Reading a nanobody's interface with a DUF4783 domain protein, one mutation at a time

Two chains are in play today. The target is a DUF4783 domain-containing protein from a Bacteroidia bacterium:
Target: MKHLSSFTKCSALFALLMLANLSFALAQPNAKVENAFAAGDAAELALLFNSTVEIRILDEENVYAKQQAAVVLDTFFRKYSPSSFSVQHRNNRDNNSFIIGTLQCQSDSFRVSIFLKDSNATQKITQISISKAANF
The binder is a nanobody of 116 residues, numbered straight along the chain:
Starting binder: EVQLVESGGGLVQAGGSLGLSCSASGLTSPLVSMGWYRQAPGKQREFVARIVEGGYKDYADTVKGRFTISRDNAKNTVYLQMNSLKPEDTAVYYCSSLDDDNNEYWGQGTLVTVSS

Computed backbone of the complex, before any changes:
């Protein structure tokens, strides 16, 4: 009796926690970013860009205006043809968040780090780093 | 076992400077980020600063411009240089880290006391 009641309560609590996590993920701009990387959709990413974005691709790092940042990313996506994006870390704290994952391409994979900051009640991408390996 | 060891805490006069360090040992996965939180007496623990792979640095608004986080990649060590210290900066400072397997680690804390 006690074990069955406790089991039922734990199952209901777990289901509520899973629903809360799903709703939180679906409401976050992080999902839009993740889907855009998986699809290689620079135009969709650009909707979330800050007015300037710092982009590092391998050994090349520059600060770009929003429109040029979209061109830089589109060029990368056309060269490597992404097929999926697997997220390894998400952090959503206060005014800042980051996503770190692996972008799978036809013959290559890349470690991608994406940083977002609150701006005018929305989160905007301020930095993207694309490398061959983790670089802490 | 993974251990984070803070050092550098102590007593300093207002307007002074103090450097903290935190070394991670016993890691089973590469680090993704390391950072600092602090807890003043009677208050909730609050974010201070972090450094994340790719070189991204993030600061709480209350310390921006006065504190600088940096890292030594070869030693899995981060530093917090605290300048222009105020009595409001008095707290226990905790190091935290995140590894590539999403494990979070915390140090035991180091006390910083800023006297008027």
């Amino acid at each position: 009796m006690k074990h069955l009641s406790s089991f039922t309560k734990c199952s209901a609590l777990f289901a509520l926690l899973m629903l809360a996590n799903l709703s939180f993920a679906l409401a976050q701009p992080n999902a839009k970013v993740e889907n855009a990387f998986a699809a290689g959709d620079a135009a969709e990413l650009a909707l979330l860009f800050n007015s300037t974005v710092e982009i590092r691709i391998l050994d090349e790092e520059n600060v770009y205006a929003k429109q040029q940042a979209a061109v830089v990313l589109d060029t990368f996506f056309r060269k490597y043809s992404p097929s999926s994006f697997s997220v390894q870390h998400r952090n959503n704290r206060d005014n800042n968040s980051f996503i770190i994952g692996t972008l799978q391409c036809q013959s290559d994979s890349f470690r991608v780090s994406i940083f977002l900051k609150d701006s005018n009640a929305t989160q905007k991408i301020t930095q993207i780093s694309i490398s061959k390996a983790a670089n802490f | 076992e993974v251990q984070l060891v803070e050092s550098g805490g102590g007593l300093v006069q207002a307007g002074g400077s103090l450097g903290l360090s935190c070394s991670a040992s016993g890691l089973t996965s590469p680090l993704v980020s390391m950072g600092w939180y602090r807890q003043a007496p009677g208050k909730q623990r609050e974010f201070v600063a972090r450094i994340v792979e790719g070189g991204y640095k993030d600061y709480a608004d209350t310390v921006k411009g006065r504190f600088t986080i940096s890292r030594d990649n070869a030693k899995n060590t981060v530093y917090l240089q605290m300048n222009s210290l105020k009595p409001e900066d008095t707290a226990v400072y905790y190091c935290s880290s995140l590894d590539d397997d999403n494990n979070e680690y915390w140090g035991q804390g180091t006390l910083v006391t800023v006297s008027s």

No binding was measured here: structures and outcomes alike are computed.

What does the site look like? Target strands supply H89, N91, F98, I100, R111, S113, I114, F115, Q127 and I128, a mix of greasy and polar surface. Beside them lie a loop, D94 to N96, and the chain's last residues, A134 to F136. The binder brings all three CDRs. Each round changes the best design so far, which we call the baseline.

1. Start in CDR3. The binder's D100 hydrogen-bonds to target H89 and forms a salt bridge with R111, while E104 pairs with R93. How does D100S together with E104H alter the way the binder recognises the target? Recognition is predicted to worsen, by a large margin, and the baseline stays. The model finds no placement it trusts, so new contacts can't be read. Both mutations remove a negative charge facing an arginine, a likely cost, though the two can't be separated.

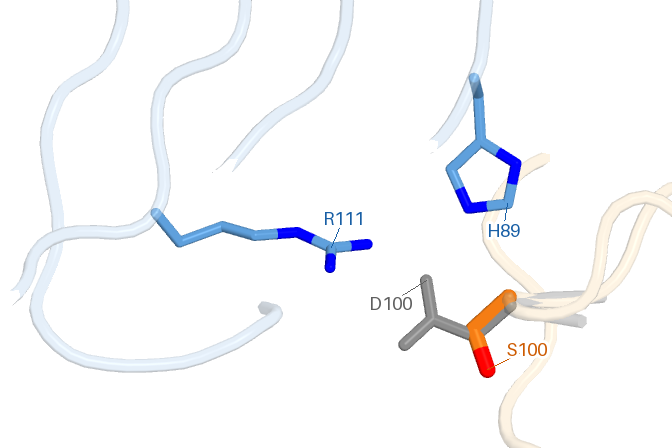
Close-up of D100S, laid onto the earlier design's pose, with the old side chain gray, the new one orange, and target residues H89 and R111 blue. These views use one predicted model apiece and draw its polar contacts as dashes; some don't hold up in repeat predictions, and the text doesn't count them.

2. G54, in CDR2, has no side chain, and its backbone hydrogen-bonds to the backbone of target N135. Where does the G54T variant land relative to the baseline? Below it, by prediction, so the baseline stays. The binder shifts in its pose, the N135 bond goes, and T54 makes only slight contact with target R56, S113 and F136. L31 and M34 also leave F136. Perhaps there is little room for a side chain here.

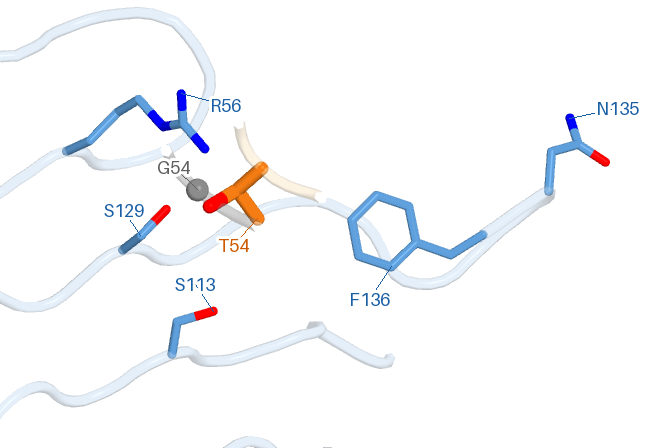
Close-up of G54T with target residues R56, S113, S129, N135 and F136.

3. Also in CDR2, Y56 hydrogen-bonds to target N96 and rests on F115. Is binding impaired by Y56F, which removes just the hydroxyl? Not at all; it's predicted to be enhanced, and F56 joins the baseline. The N96 bond is gone, but the ring now lies against S113, I114, F115, Q127 and I128. A purely greasy ring probably suits the hydrophobic members of that group.

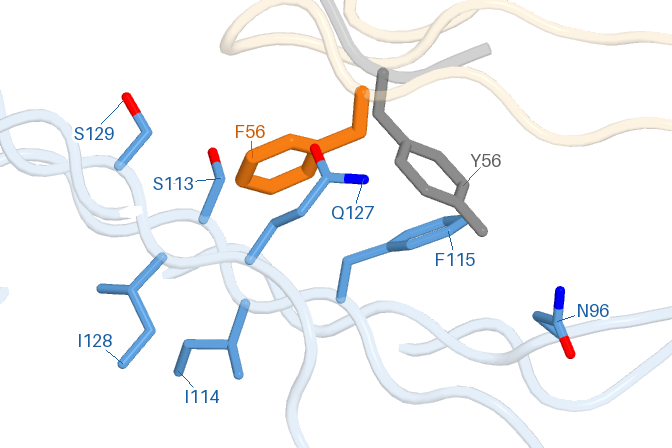
Close-up of Y56F with target residues N96, S113, I114, F115, Q127, I128 and S129.

4. Back to CDR3, where the side chain of N102 hydrogen-bonds to the backbone of target Q88 and to H89. How does N102H alter the way the binder recognises the target? Recognition is predicted to improve, and H102 is carried forward. Both hydrogen bonds survive, and the new side chain also packs against H89. Histidine can still hydrogen-bond while offering a flat aromatic ring, which is a plausible source of the gain.

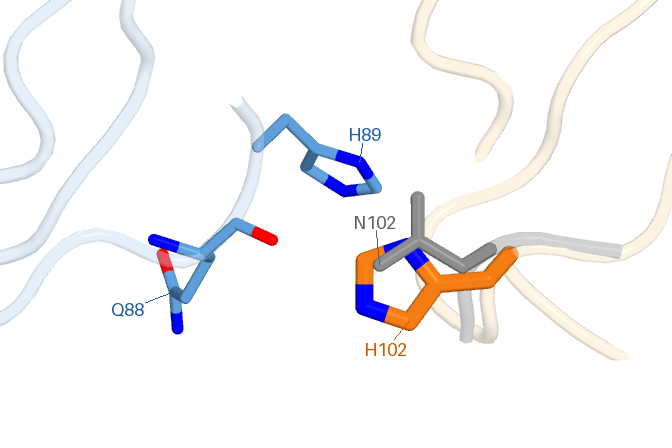
Close-up of N102H with target residues Q88 and H89.

5. E104 still holds its salt bridge with target R93. What if we keep the charge but shorten the arm: where does the E104D variant land relative to the baseline? Below it, the model predicts, and the mutation is dropped. D104 has no lasting contact with the target, and L31 and M34 lose their hold on F136. The shorter side chain probably can't reach R93.

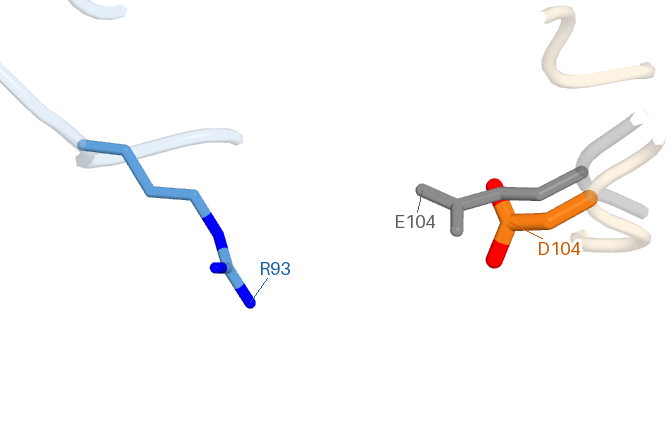
Close-up of E104D with target residue R93.

6. V32, in CDR1, lies against target H89. Is binding impaired by V32A? Yes, the prediction is that it's badly impaired, and V32 remains. No dependable pose emerges, so we can't say what A32 would touch. Alanine is smaller and offers less greasy surface, so a gap beside H89 is a reasonable suspicion.

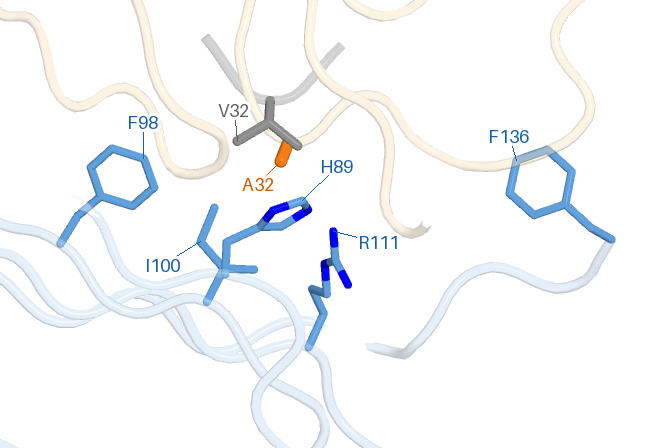
Close-up of V32A with target residues H89, F98, I100, R111 and F136.

7. D58, in CDR2, hydrogen-bonds to target N96 and also touches F115; E104 pairs with R93. How do D58F and E104A, made together, alter the way the binder recognises the target? Recognition is predicted to worsen greatly, and neither mutation is kept. Again no pose can be relied on. Phenylalanine can't replace aspartate's hydrogen bond to N96, and alanine can't pair with R93; either loss, or both, could be to blame.

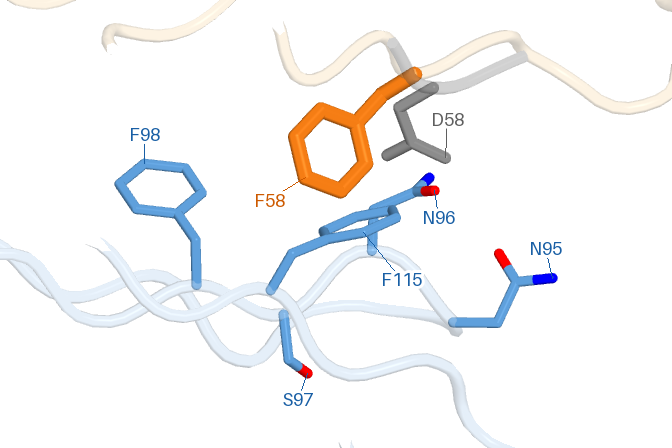
Close-up of D58F with target residues N95, N96, S97, F98 and F115.

8. Return to V32, beside target H89, and go large instead of small. Where does the V32R variant land relative to the baseline? Far below it, by prediction, and V32 stays once more. The model offers no settled pose to inspect. A long, positively charged side chain is probably a poor replacement for a compact greasy one, especially with the target's own R111 in the neighborhood.

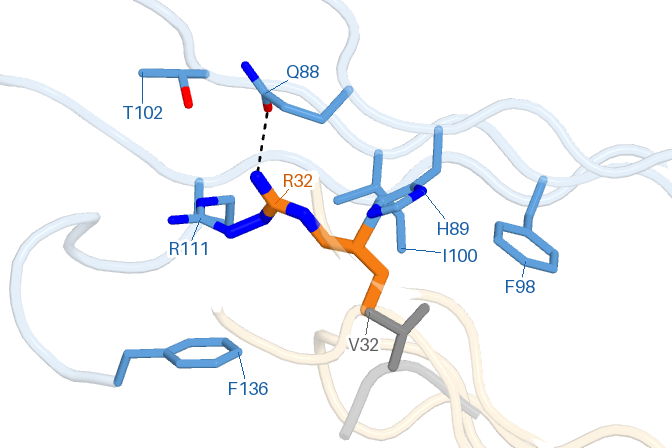
Close-up of V32R with target residues Q88, H89, F98, I100, T102, R111 and F136.

9. R50, in CDR2, hydrogen-bonds to target N91 and to the backbone of N96, and its side chain lies along F98. Is binding impaired by R50K, which keeps the positive charge? Yes, impaired, according to the model, and R50 is retained. K50 makes only faint contact with N91, D94 and F98. Charge alone seems not to be enough; arginine's larger head group can make more hydrogen bonds at once.

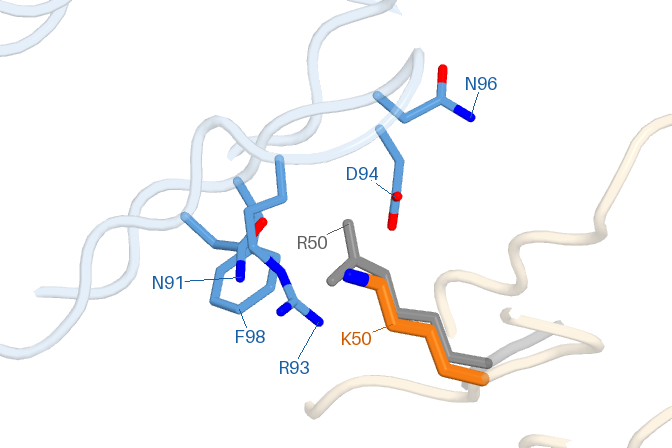
Close-up of R50K with target residues N91, R93, D94, N96 and F98.

10. Now two positions that both meet target H89: V32, which packs on it, and H102, which packs on it and hydrogen-bonds to it and to the backbone of Q88. How does V32I with H102D alter the way the binder recognises the target? Recognition is predicted to worsen sharply, and the baseline stands. The pose moves. I32 still meets H89, but D102 keeps only its H89 hydrogen bond, and L31 and M34 come off F136. Losing the aromatic ring at 102 may matter, though V32I could share the blame.

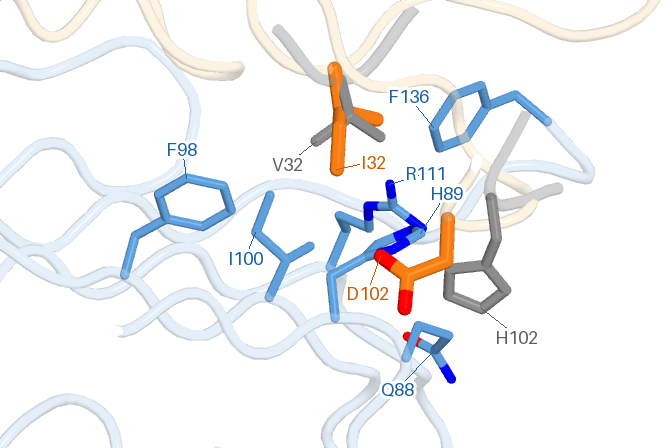
Close-up of V32I and H102D with target residues Q88, H89, F98, I100, R111 and F136.

11. Two greasy CDR2 neighbors come next: I51 sits on target F136, and V52 on F98. Where does the variant with I51M and V52I land relative to the baseline? Above it, the model predicts, and both mutations are carried forward. M51 keeps F136, I52 covers F98 and F115, and E53 now touches F136 too. Slightly larger greasy side chains may fill this surface better, but the pair can't be split into separate credits.

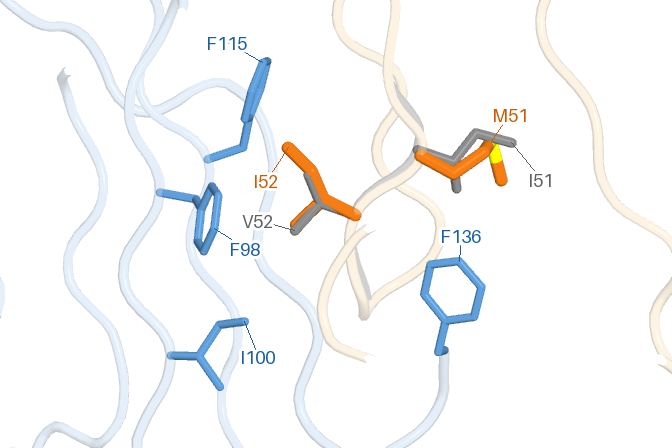
Close-up of V52I and I51M with target residues F98, I100, F115 and F136.

12. R50 again, with its hydrogen bonds to target N91 and the N96 backbone and its packing on F98. Is binding impaired by R50Y? Yes, heavily, by prediction, and the arginine stays. Y50 hydrogen-bonds to N96 and leans on R93, yet N91 and F98 are abandoned. New contacts elsewhere, such as D58 pairing with target K117, don't rescue it. An aromatic ring apparently can't do arginine's several jobs.

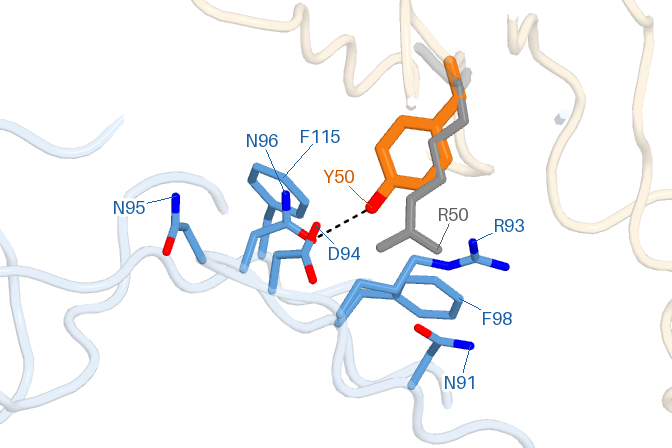
Close-up of R50Y with target residues N91, R93, D94, N95, N96, F98 and F115.

13. D99, in CDR3, has only a marginal contact with target H89. So how does D99Q alter the way the binder recognises the target? Recognition is predicted to worsen, and by a lot; D99 stays. Q99's own contact is as slight as before. Elsewhere R50 loses the N96 backbone and F56 loses S129, while H102 gains Q88. These contacts don't really explain so large a drop.

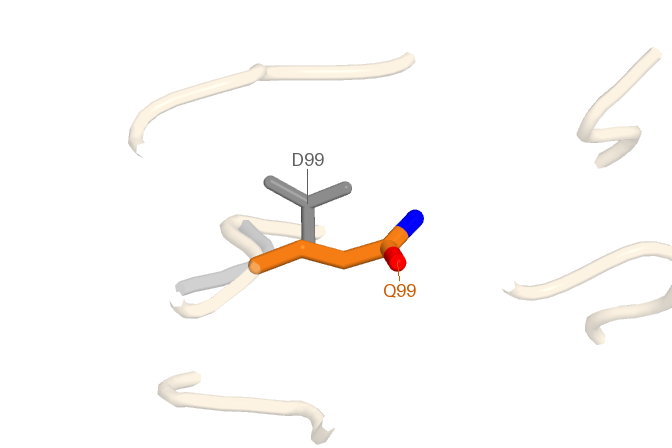
Close-up of D99Q, where no target residue is close enough to be drawn.

14. What about a longer polar side chain at G54, whose backbone hydrogen-bonds to target N135? Where does the G54Q variant land relative to the baseline? Far below it, in the model's estimate, and the glycine remains. Q54 finds a hydrogen bond to S129 but the one to N135 is lost, and L31 and M34 leave F136. As with threonine, a side chain here probably gets in the way.

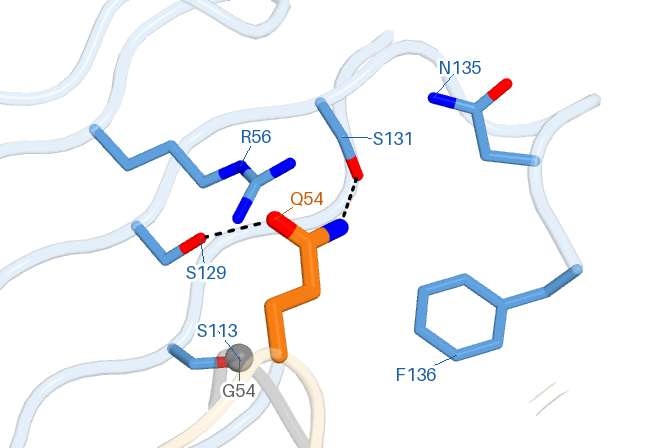
Close-up of G54Q with target residues R56, S113, S129, S131, N135 and F136.

15. F56 now covers target S113, I114, F115, Q127, I128 and S129. Is binding impaired by F56Y, which puts the hydroxyl back? Yes, it's predicted to be severely impaired, and F56 stays. Y56 hydrogen-bonds to the backbone of I128 and S129, but its packing shrinks to Q127 and S129. The new polar bonds seem a poor trade for the lost greasy contact.

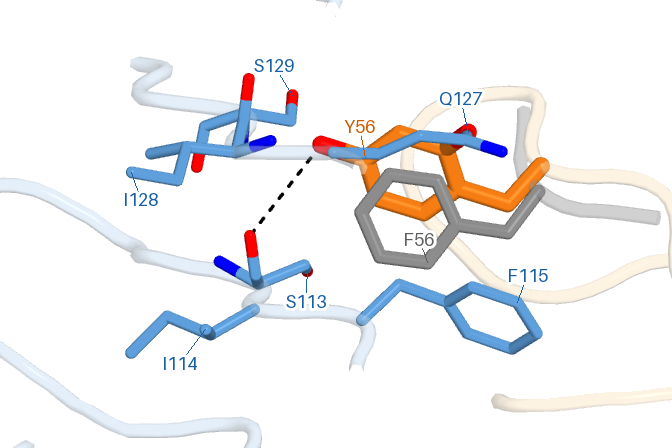
Close-up of F56Y with target residues S113, I114, F115, Q127, I128 and S129.

16. D100 bonds to target H89 through both backbone and side chain, and has its salt bridge with R111. How does D100N, alone this time, alter the way the binder recognises the target? Recognition is predicted to be about unchanged, so the baseline keeps its aspartate. N100 preserves the H89 bonds and exchanges the salt bridge for a hydrogen bond to R111. Similar size and hydrogen-bonding ability probably make up for the missing charge.

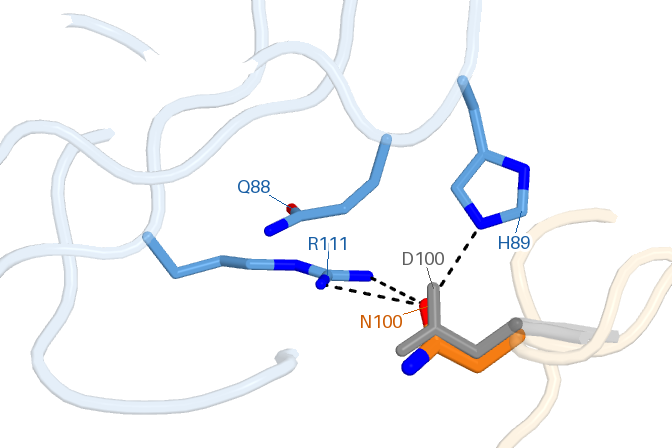
Close-up of D100N with target residues Q88, H89 and R111.

17. S33, in CDR1, only grazes target F136, whereas D58 hydrogen-bonds to N95 and N96 and touches F115. Where does the variant with S33G and D58N land relative to the baseline? Far below it, the prediction says, and both are dropped. G33 changes little locally. N58 keeps F115 but swaps the N95 and N96 bonds for one to Q127; R50 also loses N91, and M51 loses F136. The lost loop bonds may contribute, but the mutations weren't tested apart.

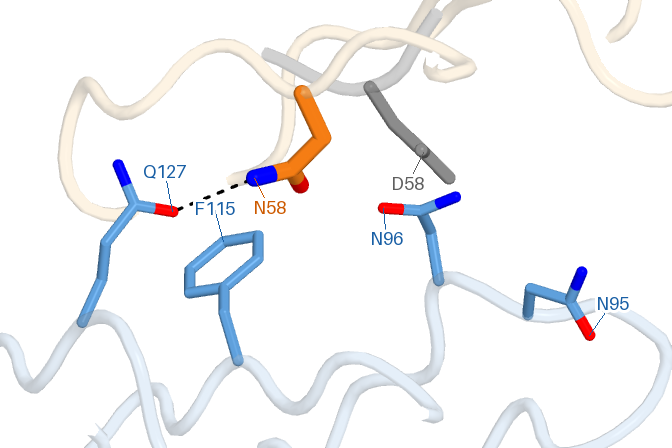
Close-up of D58N with target residues N95, N96, F115 and Q127.

18. V32 now touches target H89 and F98, and F56 still covers its broad patch from S113 to S129. Is binding impaired by V32I with F56Y? Yes, strongly impaired, by prediction, and the baseline holds. I32 meets H89 and I100 but not F98, while Y56 is left with F115 and Q127 alone. The reduced packing at 56 fits the loss seen with F56Y by itself; what V32I adds is unclear.

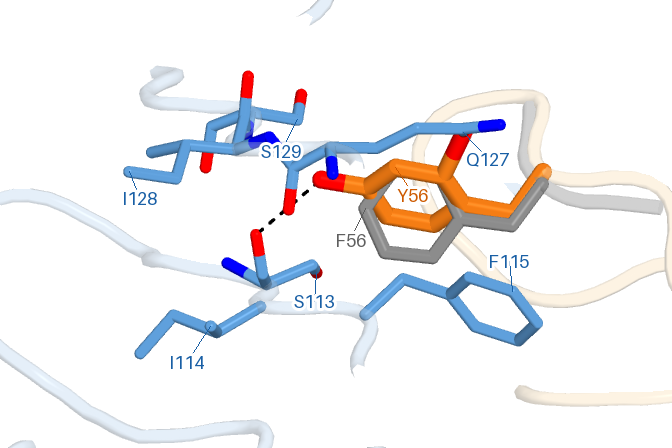
Close-up of F56Y with target residues S113, I114, F115, Q127, I128 and S129.

So which design is best overall? It is the baseline from round 11, carrying Y56F, N102H, I51M and V52I, and it is predicted to bind far better than the start.
Final binder: EVQLVESGGGLVQAGGSLGLSCSASGLTSPLVSMGWYRQAPGKQREFVARMIEGGFKDYADTVKGRFTISRDNAKNTVYLQMNSLKPEDTAVYYCSSLDDDHNEYWGQGTLVTVSS

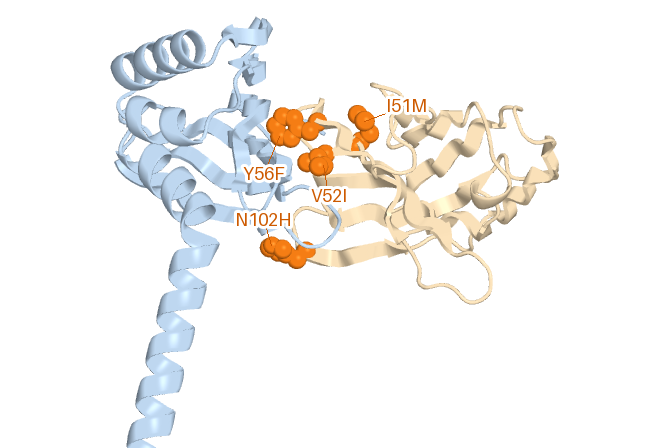
The whole final complex, with the target pale blue, the binder pale orange, and the side chains that differ from the start shown as orange spheres.

What, then, does this target want from a binder? The predictions favor a greasy, hydroxyl-free aromatic ring at 56, over I114, F115 and I128. They favor medium-sized greasy side chains at 51 and 52, facing F136, F98 and F115, though that pair was only tested together. At 32, valine is the safe choice: alanine and arginine both look costly, and isoleucine was never tried alone.

Polar positions need more exact matches. Arginine at 50 serves N91, N96 and F98 together, and neither lysine nor tyrosine replaces it. Histidine at 102 combines hydrogen bonds with packing on H89. At 100, aspartate or asparagine should serve, since both bond to H89 and R111. Aspartate at 58 looks worth keeping for N95 and N96, but its replacements always came with a second mutation. Glutamate at 104 did better than aspartate, although its salt bridge with R93 no longer appears in the final model.

What should be avoided? Side chains at 54, where glycine's backbone meets N135, and a casual change at 99, where glutamine is predicted to cost a great deal for reasons the contacts don't show.